Interviewer: A tyrosine sits among glutamates on a helix of our target, a bacterial methylated-DNA--protein-cysteine methyltransferase. The binder is a nanobody, numbered sequentially rather than by an antibody scheme.

Target: MIAKEELNFAVYSCQLGYLKIYYDEHLVVALTLEEHCSNQGRKTPLTDQVYQQIEEYLAGKRKTFTFAYELRGTDFAKQVWQELQKIPYGQVRSYKQIAQSLGKPNACRAVGNANTQNPLPLVFPCHRVINANGKIGGYAFGVEKKAYLLELEKLHTK

Starting nanobody: QVQLVESGGGLVQAGDSLRLSCAASGRISRFSDSGWFRQALGKEREFVAVIYYFGGRTYYTDSVKGRFTISRDNAKNTVYLQMNSLKPEDTAVYYCARGFLAGGLRGWPKGNPDYWGQGTQVTVSS

In silico complex, binder last:
């Protein structure tokens, strides 16, 4: 949970919608995607950097991010998110496979819950986790945008 | 195999209008963005306009804002560029582009489009 009165933000337009970048001093704290923009917030050199890197990723020209961030969450959620970073660009894993990698093979539901709480989508690529049956599953930005990101990565895999 | 075919170019007088069309055939991702670029003689190809898959949002290079309108007809798999109030400096070969066309801080795609058309010549005489 992010206390809005404690965080600044900036809003940018991209092909997925309105990217909202929450930051605290010099660290990105959360990324969200909005359908509507009522408040542009305050853009900084940090948020411009984040926006530029996300635009490069959406263009298929960037596979990793280098902007400064602070990862907030429970110890278990952080472990899940760190496992997500091991999934190569253009590849997918199942929720069961992530749970197994953590040494907790019965924790598939908890892995799914941690994915829904991911504050930094794209940086921690929860879109690369799908159901074991091959079905795409849910996503913070919606199922259609998850399918978009998977197709983007598949097309630009090298 | 994807093919993009532009049409509607030609020779016109300053102040006239033209409508370019780009029909796509073959298997294109349903998430494909659509754009127009142009290349004047002796110059590098430059962005003109884009219409994104999500939300149908559009962006234009500054020199054409208010004069050009990009639109699409999904049933015909066709994208259009309506060009009004044409100027001699609009003279160029116009290229249709499809694919993942990310925009930068200035609202124009910096990505390398996945597919290009062959181009159609637009010539605006004074």
């Amino acid at each position: 949970m992010i206390a809005k009165e404690e965080l600044n933000f900036a809003v940018y337009s991209c092909q997925l919608g309105y990217l909202k970048i929450y930051y605290d001093e010099h660290l990105v704290v959360a990324l969200t995607l909005e359908e509507h923009c009522s408040n542009q917030g305050r853009k900084t050199p940090l948020t411009d950097q984040v926006y530029q890197q996300i635009e490069e990723y959406l263009a298929g020209k960037r596979k990793t991010f280098t902007f400064a961030y602070e990862l907030r969450g429970t110890d278990f959620a952080k472990q899940v998110w760190q496992e997500l970073q091991k999934i190569p660009y253009g590849q997918v894993r199942s929720y069961k496979q992530i749970a197994q990698s953590l040494g907790k093979p019965n924790a598939c539901r908890a892995v799914g819950n941690a994915n829904t709480q991911n504050p930094l989508p794209l940086v921690f690529p929860c879109h690369r986790v799908i159901n074991a049956n091959g079905k795409i599953g849910g996503y913070a930005f919606g199922v259609e945008k998850k399918a978009y990101l998977l197709e983007l990565e598949k097309l630009h895999t090298k | 195999q994807v093919q993009l075919v532009e049409s509607g170019g030609g020779l016109v007088q300053a102040g006239d209008s033209l409508r370019l069309s780009c029909a796509a055939s073959g298997r294109i991702s349903r998430f494909s963005d659509s754009g127009w670029f142009r290349q004047a003689l002796g110059k590098e190809r430059e962005f003109v306009a884009v219409i994104y898959y999500f939300g149908g949002r559009t962006y234009y290079t500054d020199s054409v804002k208010g004069r050009f309108t990009i639109s699409r007809d999904n049933a015909k798999n066709t994208v259009y560029l309506q060009m009004n109030s044409l100027k001699p400096e609009d003279t160029a070969v116009y290229y249709c582009a499809r694919g993942f066309l990310a925009g930068g801080l200035r609202g124009w795609p910096k990505g390398n489009p996945d597919y290009w058309g062959q181009g159609t010549q637009v010539t605006v005489s004074s």

What meets that tyrosine?

Designer: Binder F31, F54 and F100, from CDR1, CDR2 and CDR3 respectively, gather around it, target Y148. All the interfaces here are computer models, and their effects on binding are predicted, not measured.

Interviewer: What happens with binder substitutions S29→D, F31→R and A102→R?

Designer: S29 hydrogen-bonds to target E151, F31 lies against target E144, A147, Y148 and E151, and A102 touches target L58 and A59. Predicted affinity is much lower. No reliable pose emerges, perhaps because charges intrude on largely nonpolar contacts.

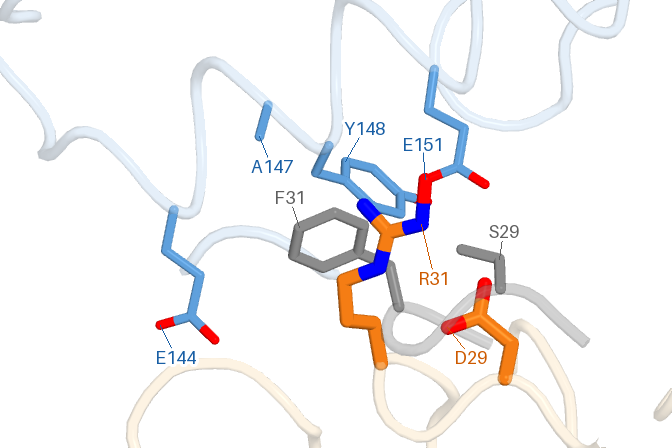
F31→R and S29→D near target E144, Y148 and E151, with old side chains gray, new ones orange and target residues blue. Throughout, dashed lines are the polar contacts of just the one model drawn; the description keeps to bonds found in a majority of the models.

Interviewer: And Y53→L, F54→I and Y59→D in CDR2?

Designer: Y53 and Y59 hydrogen-bond to target E144 and S13 respectively, while F54 nestles among target L16, E144, K145 and Y148. This mutant has far lower predicted affinity and cannot be placed with confidence. Losing the rings and their hydroxyls may cost both packing and hydrogen bonds.

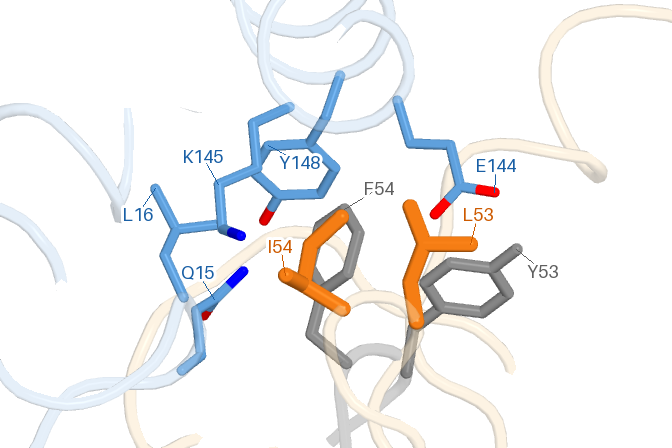
F54→I and Y53→L near target L16, E144, K145 and Y148.

Interviewer: What about F31→Y with R106→S?

Designer: F31 rests on the target's Y148 helix, while R106 in CDR3 has no lasting contact. Predicted affinity is essentially unchanged, so the starting design remains our baseline. Y31 keeps the same partners, S106 stays free, and binder R57 gains target G17. There seems to be room for a hydroxyl on the ring.

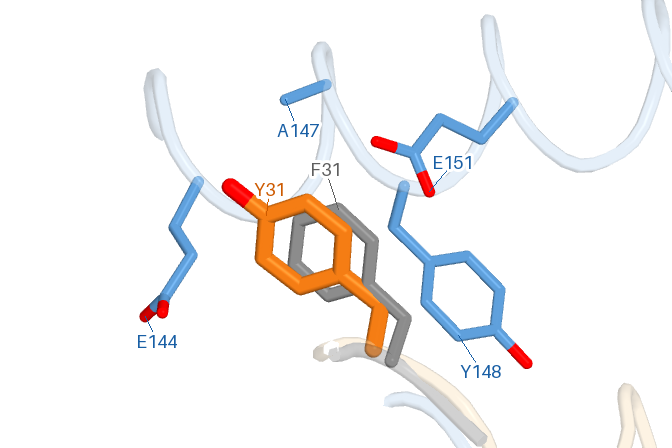
F31→Y beside target E144, A147, Y148 and E151.

Interviewer: How does R30→K with F31→D fare?

Designer: R30 forms a salt bridge with target E144, which F31 also touches. The pair leaves predicted affinity much lower, with no dependable pose. Lysine keeps the charge, so I suspect the aspartate, an acid replacing a ring between glutamates, though neither substitution appears alone.

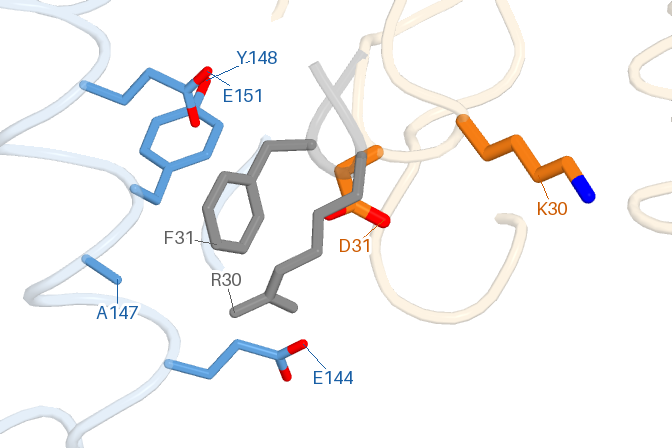
F31→D and R30→K, laid onto the earlier design's pose, near target E144, Y148 and E151.

Interviewer: And G104→T with R106→S in CDR3?

Designer: G104 grazes target Y51 and E55, and R106 has no regular partner. Predicted affinity is higher, and both substitutions enter the baseline. Their own contacts are unchanged, but binder S29 and A102 gain packing against target E151 and E55 respectively. Threonine, less flexible than glycine, might steady the loop, although S106 could contribute.

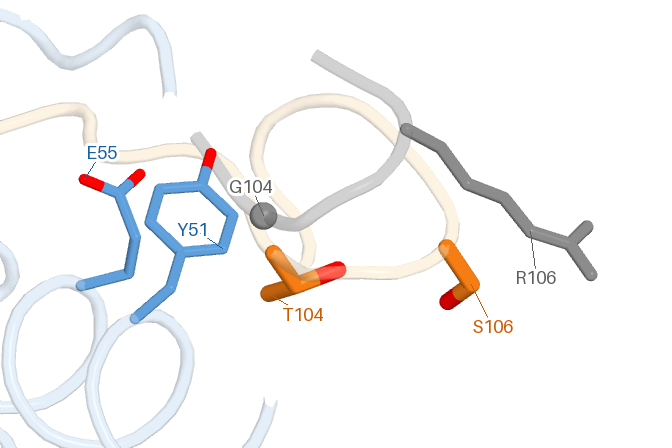
G104→T and R106→S with target Y51 and E55.

Interviewer: What do Y53→R and F54→S do?

Designer: Both rings meet target E144, and F54 also reaches L16, K145 and Y148. Predicted affinity comes out far lower, and the pose is uncertain. Both mutants lacking this pair fare badly, suggesting that its aromatic surface matters.

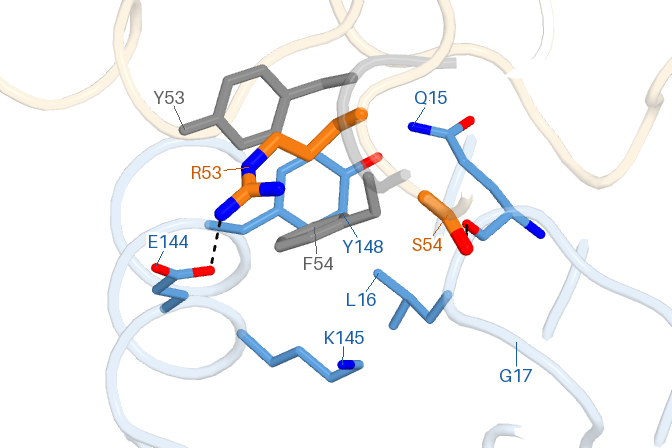
F54→S and Y53→R near target L16, E144, K145 and Y148.

Interviewer: How about F100→Y with N112→A?

Designer: F100 lies across target Y148, E151, L152, L155 and H156, while N112 in CDR3 brushes target K61. The result is lower predicted affinity. Y100 loses E151 and H156, A112 makes no steady contact, and binder D114 loses a hydrogen bond to target H156. A hydroxyl may fit this leucine-lined patch poorly.

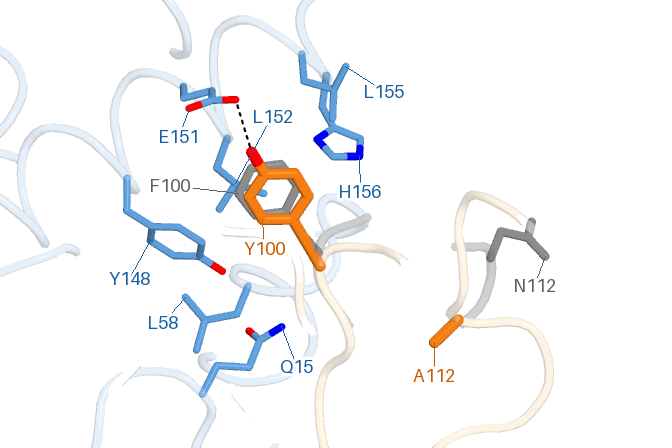
F100→Y and N112→A with target Y148, L152, L155 and H156.

Interviewer: And A102→Q alone?

Designer: A102 sits against target E55, L58 and A59. With glutamine, predicted affinity is much lower, and no convincing pose appears. The space probably suits a small side chain, consistent with the earlier mutant carrying arginine there.

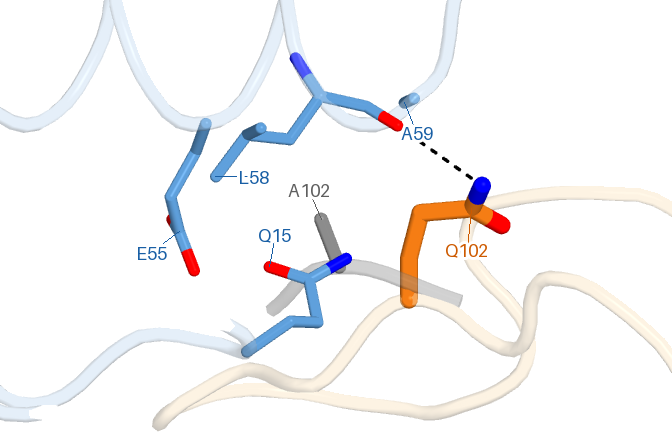
A102→Q beside target E55, L58 and A59.

Interviewer: What follows from F31→W, L101→H and L105→F?

Designer: In this baseline F31 touches target A147, Y148 and E151. In CDR3, L101 skims target Q15 and L105 meets target D48, Y51 and Q52. Predicted affinity ends up far lower. W31 adds target E144 and H101 reaches target A59, L152 and H156, but F105 makes only glancing contact. Binder Y59 also loses target S13, and F100 loses H156. The larger rings may displace their neighbours.

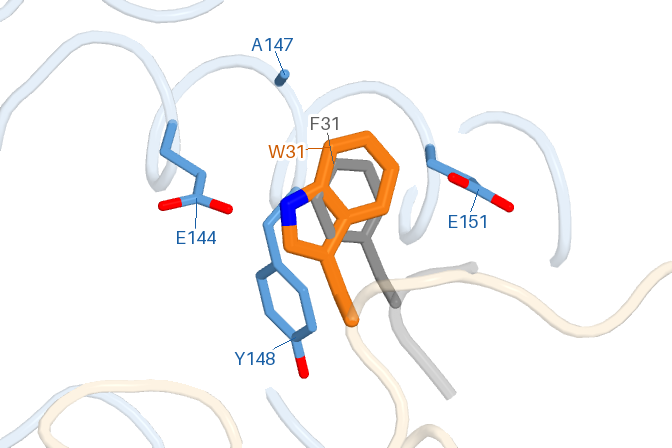
F31→W beside target E144, A147, Y148 and E151.

Interviewer: And G99→A, L101→S and P109→L, all in CDR3?

Designer: Only L101 reaches the target, faintly, at Q15. This mutant's predicted affinity is higher, making it the baseline. S101 touches target A59 and hydrogen-bonds to H156. Binder F100 gains backbone hydrogen bonds to target Q15 and Y148, though some packing on E151 and H156 goes. Serine may let the loop settle closer, while A99 and L109, still without contacts, could alter its shape.

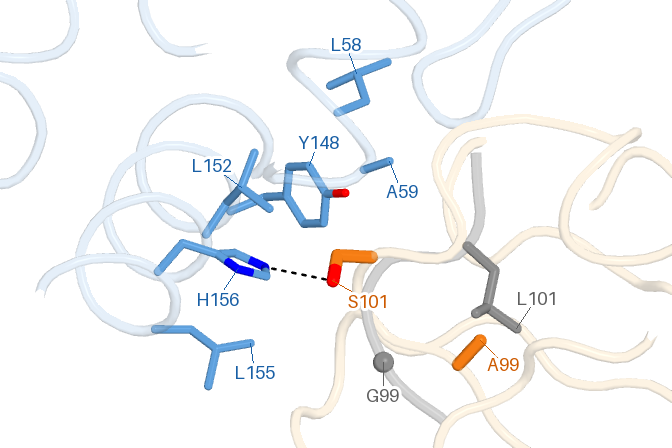
L101→S and G99→A with target A59, Y148 and H156.

Interviewer: What about Y52→N, F100→Y and G103→F?

Designer: All three meet target Q15, Y52 by packing from CDR2, and F100 and G103 by backbone hydrogen bonds from CDR3. Here predicted affinity is much lower, with no trustworthy pose. Bulk replacing glycine could distort the loop, but the effects cannot be separated.

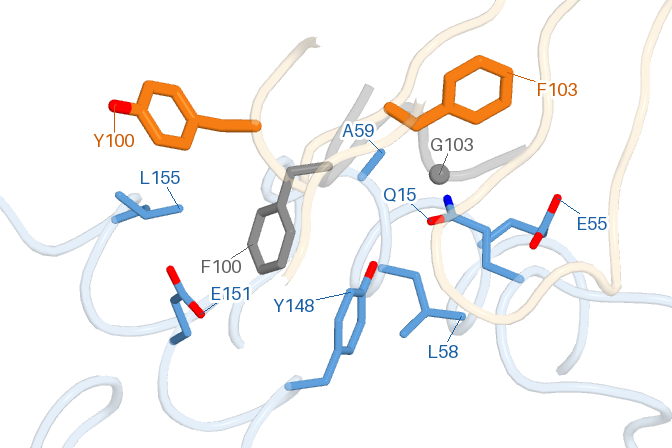
F100→Y and G103→F near target Q15, E55, Y148 and L155.

Interviewer: How do G55→M, F100→V and L105→R compare?

Designer: G55 in CDR2 and L105 have no steady partners in this baseline, whereas F100 covers target Y148, E151, L152 and L155. Together the substitutions give lower predicted affinity. M55 reaches target G17 and E35, R105 stays free, and V100 retains only target L155. Valine is probably too short to span the patch.

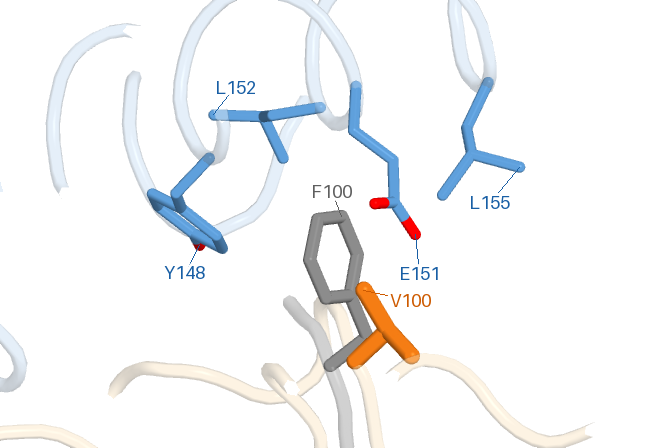
F100→V beside target Y148, E151, L152 and L155.

Interviewer: And T104→Y alone?

Designer: T104 rests against target E55. Predicted affinity is higher with tyrosine, which joins the baseline. Y104 packs against target S13 and C14, and its backbone hydrogen-bonds to E55. The longer side chain likely helps by bridging from the target's helix to its strand.

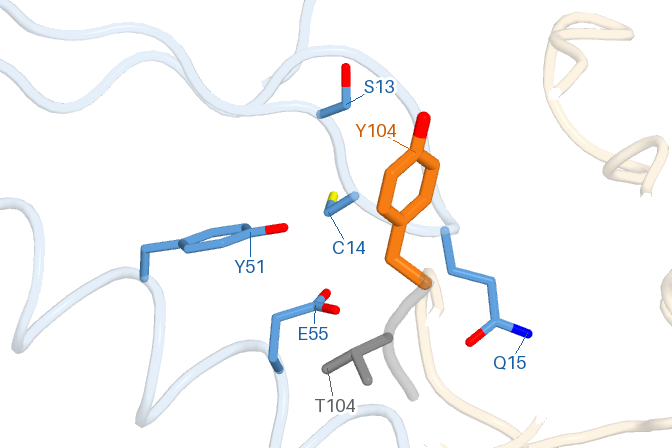
T104→Y with target S13, C14 and E55.

Interviewer: What happens with I28→T, S101→L and Y104→S?

Designer: I28 in CDR1 has no stable contact, S101 meets target A59 and H156, and Y104 spans target S13, C14 and E55. Predicted affinity is far lower. T28 stays free and S104 hardly reaches the target. L101 moves onto target Y148, E151, L152 and L155, while binder F100 loses its packing on Y148 and L152, suggesting competition for that patch.

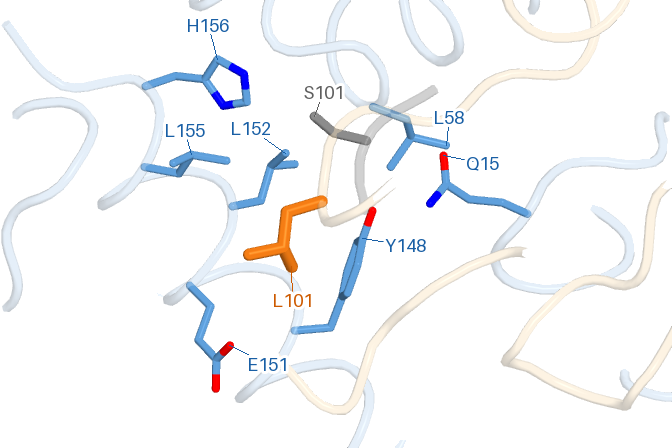
S101→L near target Y148, E151, L152 and L155.

Interviewer: And F100→L with G103→Q?

Designer: F100 covers that same patch, and G103 lightly touches target Q15, E55 and A59. The mutant shows much lower predicted affinity. L100 keeps only target L155, and Q103 finds no steady partner. Hydrophobicity alone may not replace the ring, though glutamine could also bend the loop away.

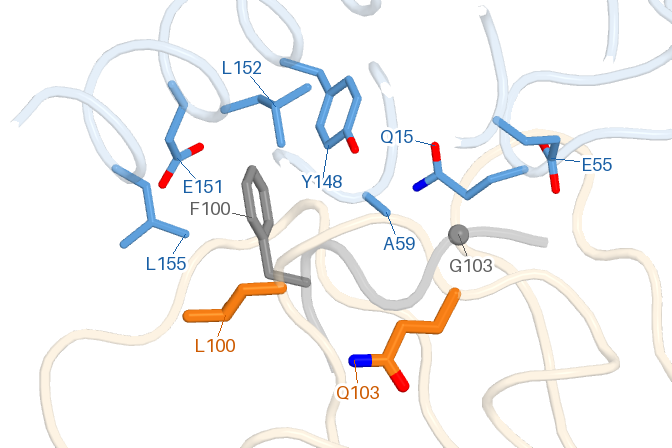
F100→L and G103→Q with target Q15, E55, Y148 and L155.

Interviewer: Which design is best overall?

Designer: The baseline carrying G99→A, L101→S, G104→Y by way of threonine, R106→S and P109→L. Its predicted affinity is far higher than the starting design's, and its interface is modelled with confidence.

Final nanobody: QVQLVESGGGLVQAGDSLRLSCAASGRISRFSDSGWFRQALGKEREFVAVIYYFGGRTYYTDSVKGRFTISRDNAKNTVYLQMNSLKPEDTAVYYCARAFSAGYLSGWLKGNPDYWGQGTQVTVSS

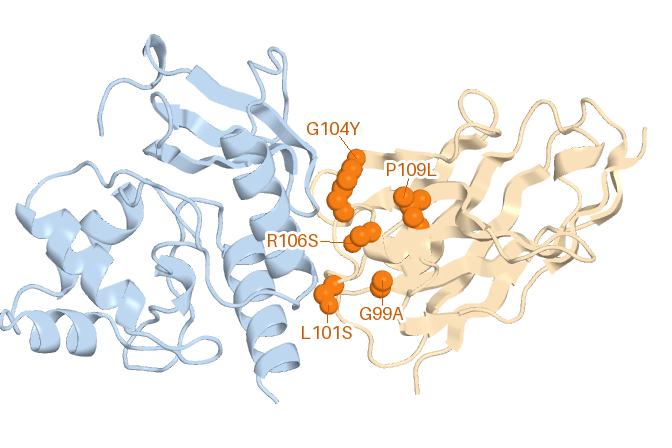
The whole final complex, with the target pale blue, the binder pale orange and side chains that differ from the start as orange spheres.

Interviewer: What does this target want from a binder?

Designer: The predictions favor aromatic rings around target Y148: phenylalanine at binder 54 and 100, and phenylalanine or tyrosine at 31. Hydrogen bonds surround them, from binder S29, D33, Y53 and S101 to target E151, Q15, E144 and H156 respectively, and from binder R57 to the target backbone around Q15. Single substitutions support a small residue at binder 102 and a tyrosine at 104 that reaches target S13 and C14.

The predictions disfavor charge or tryptophan at binder 31, removing the rings at 53 and 54, replacing F100, and enlarging G103. Those cautions come from combined substitutions, so each is less certain on its own.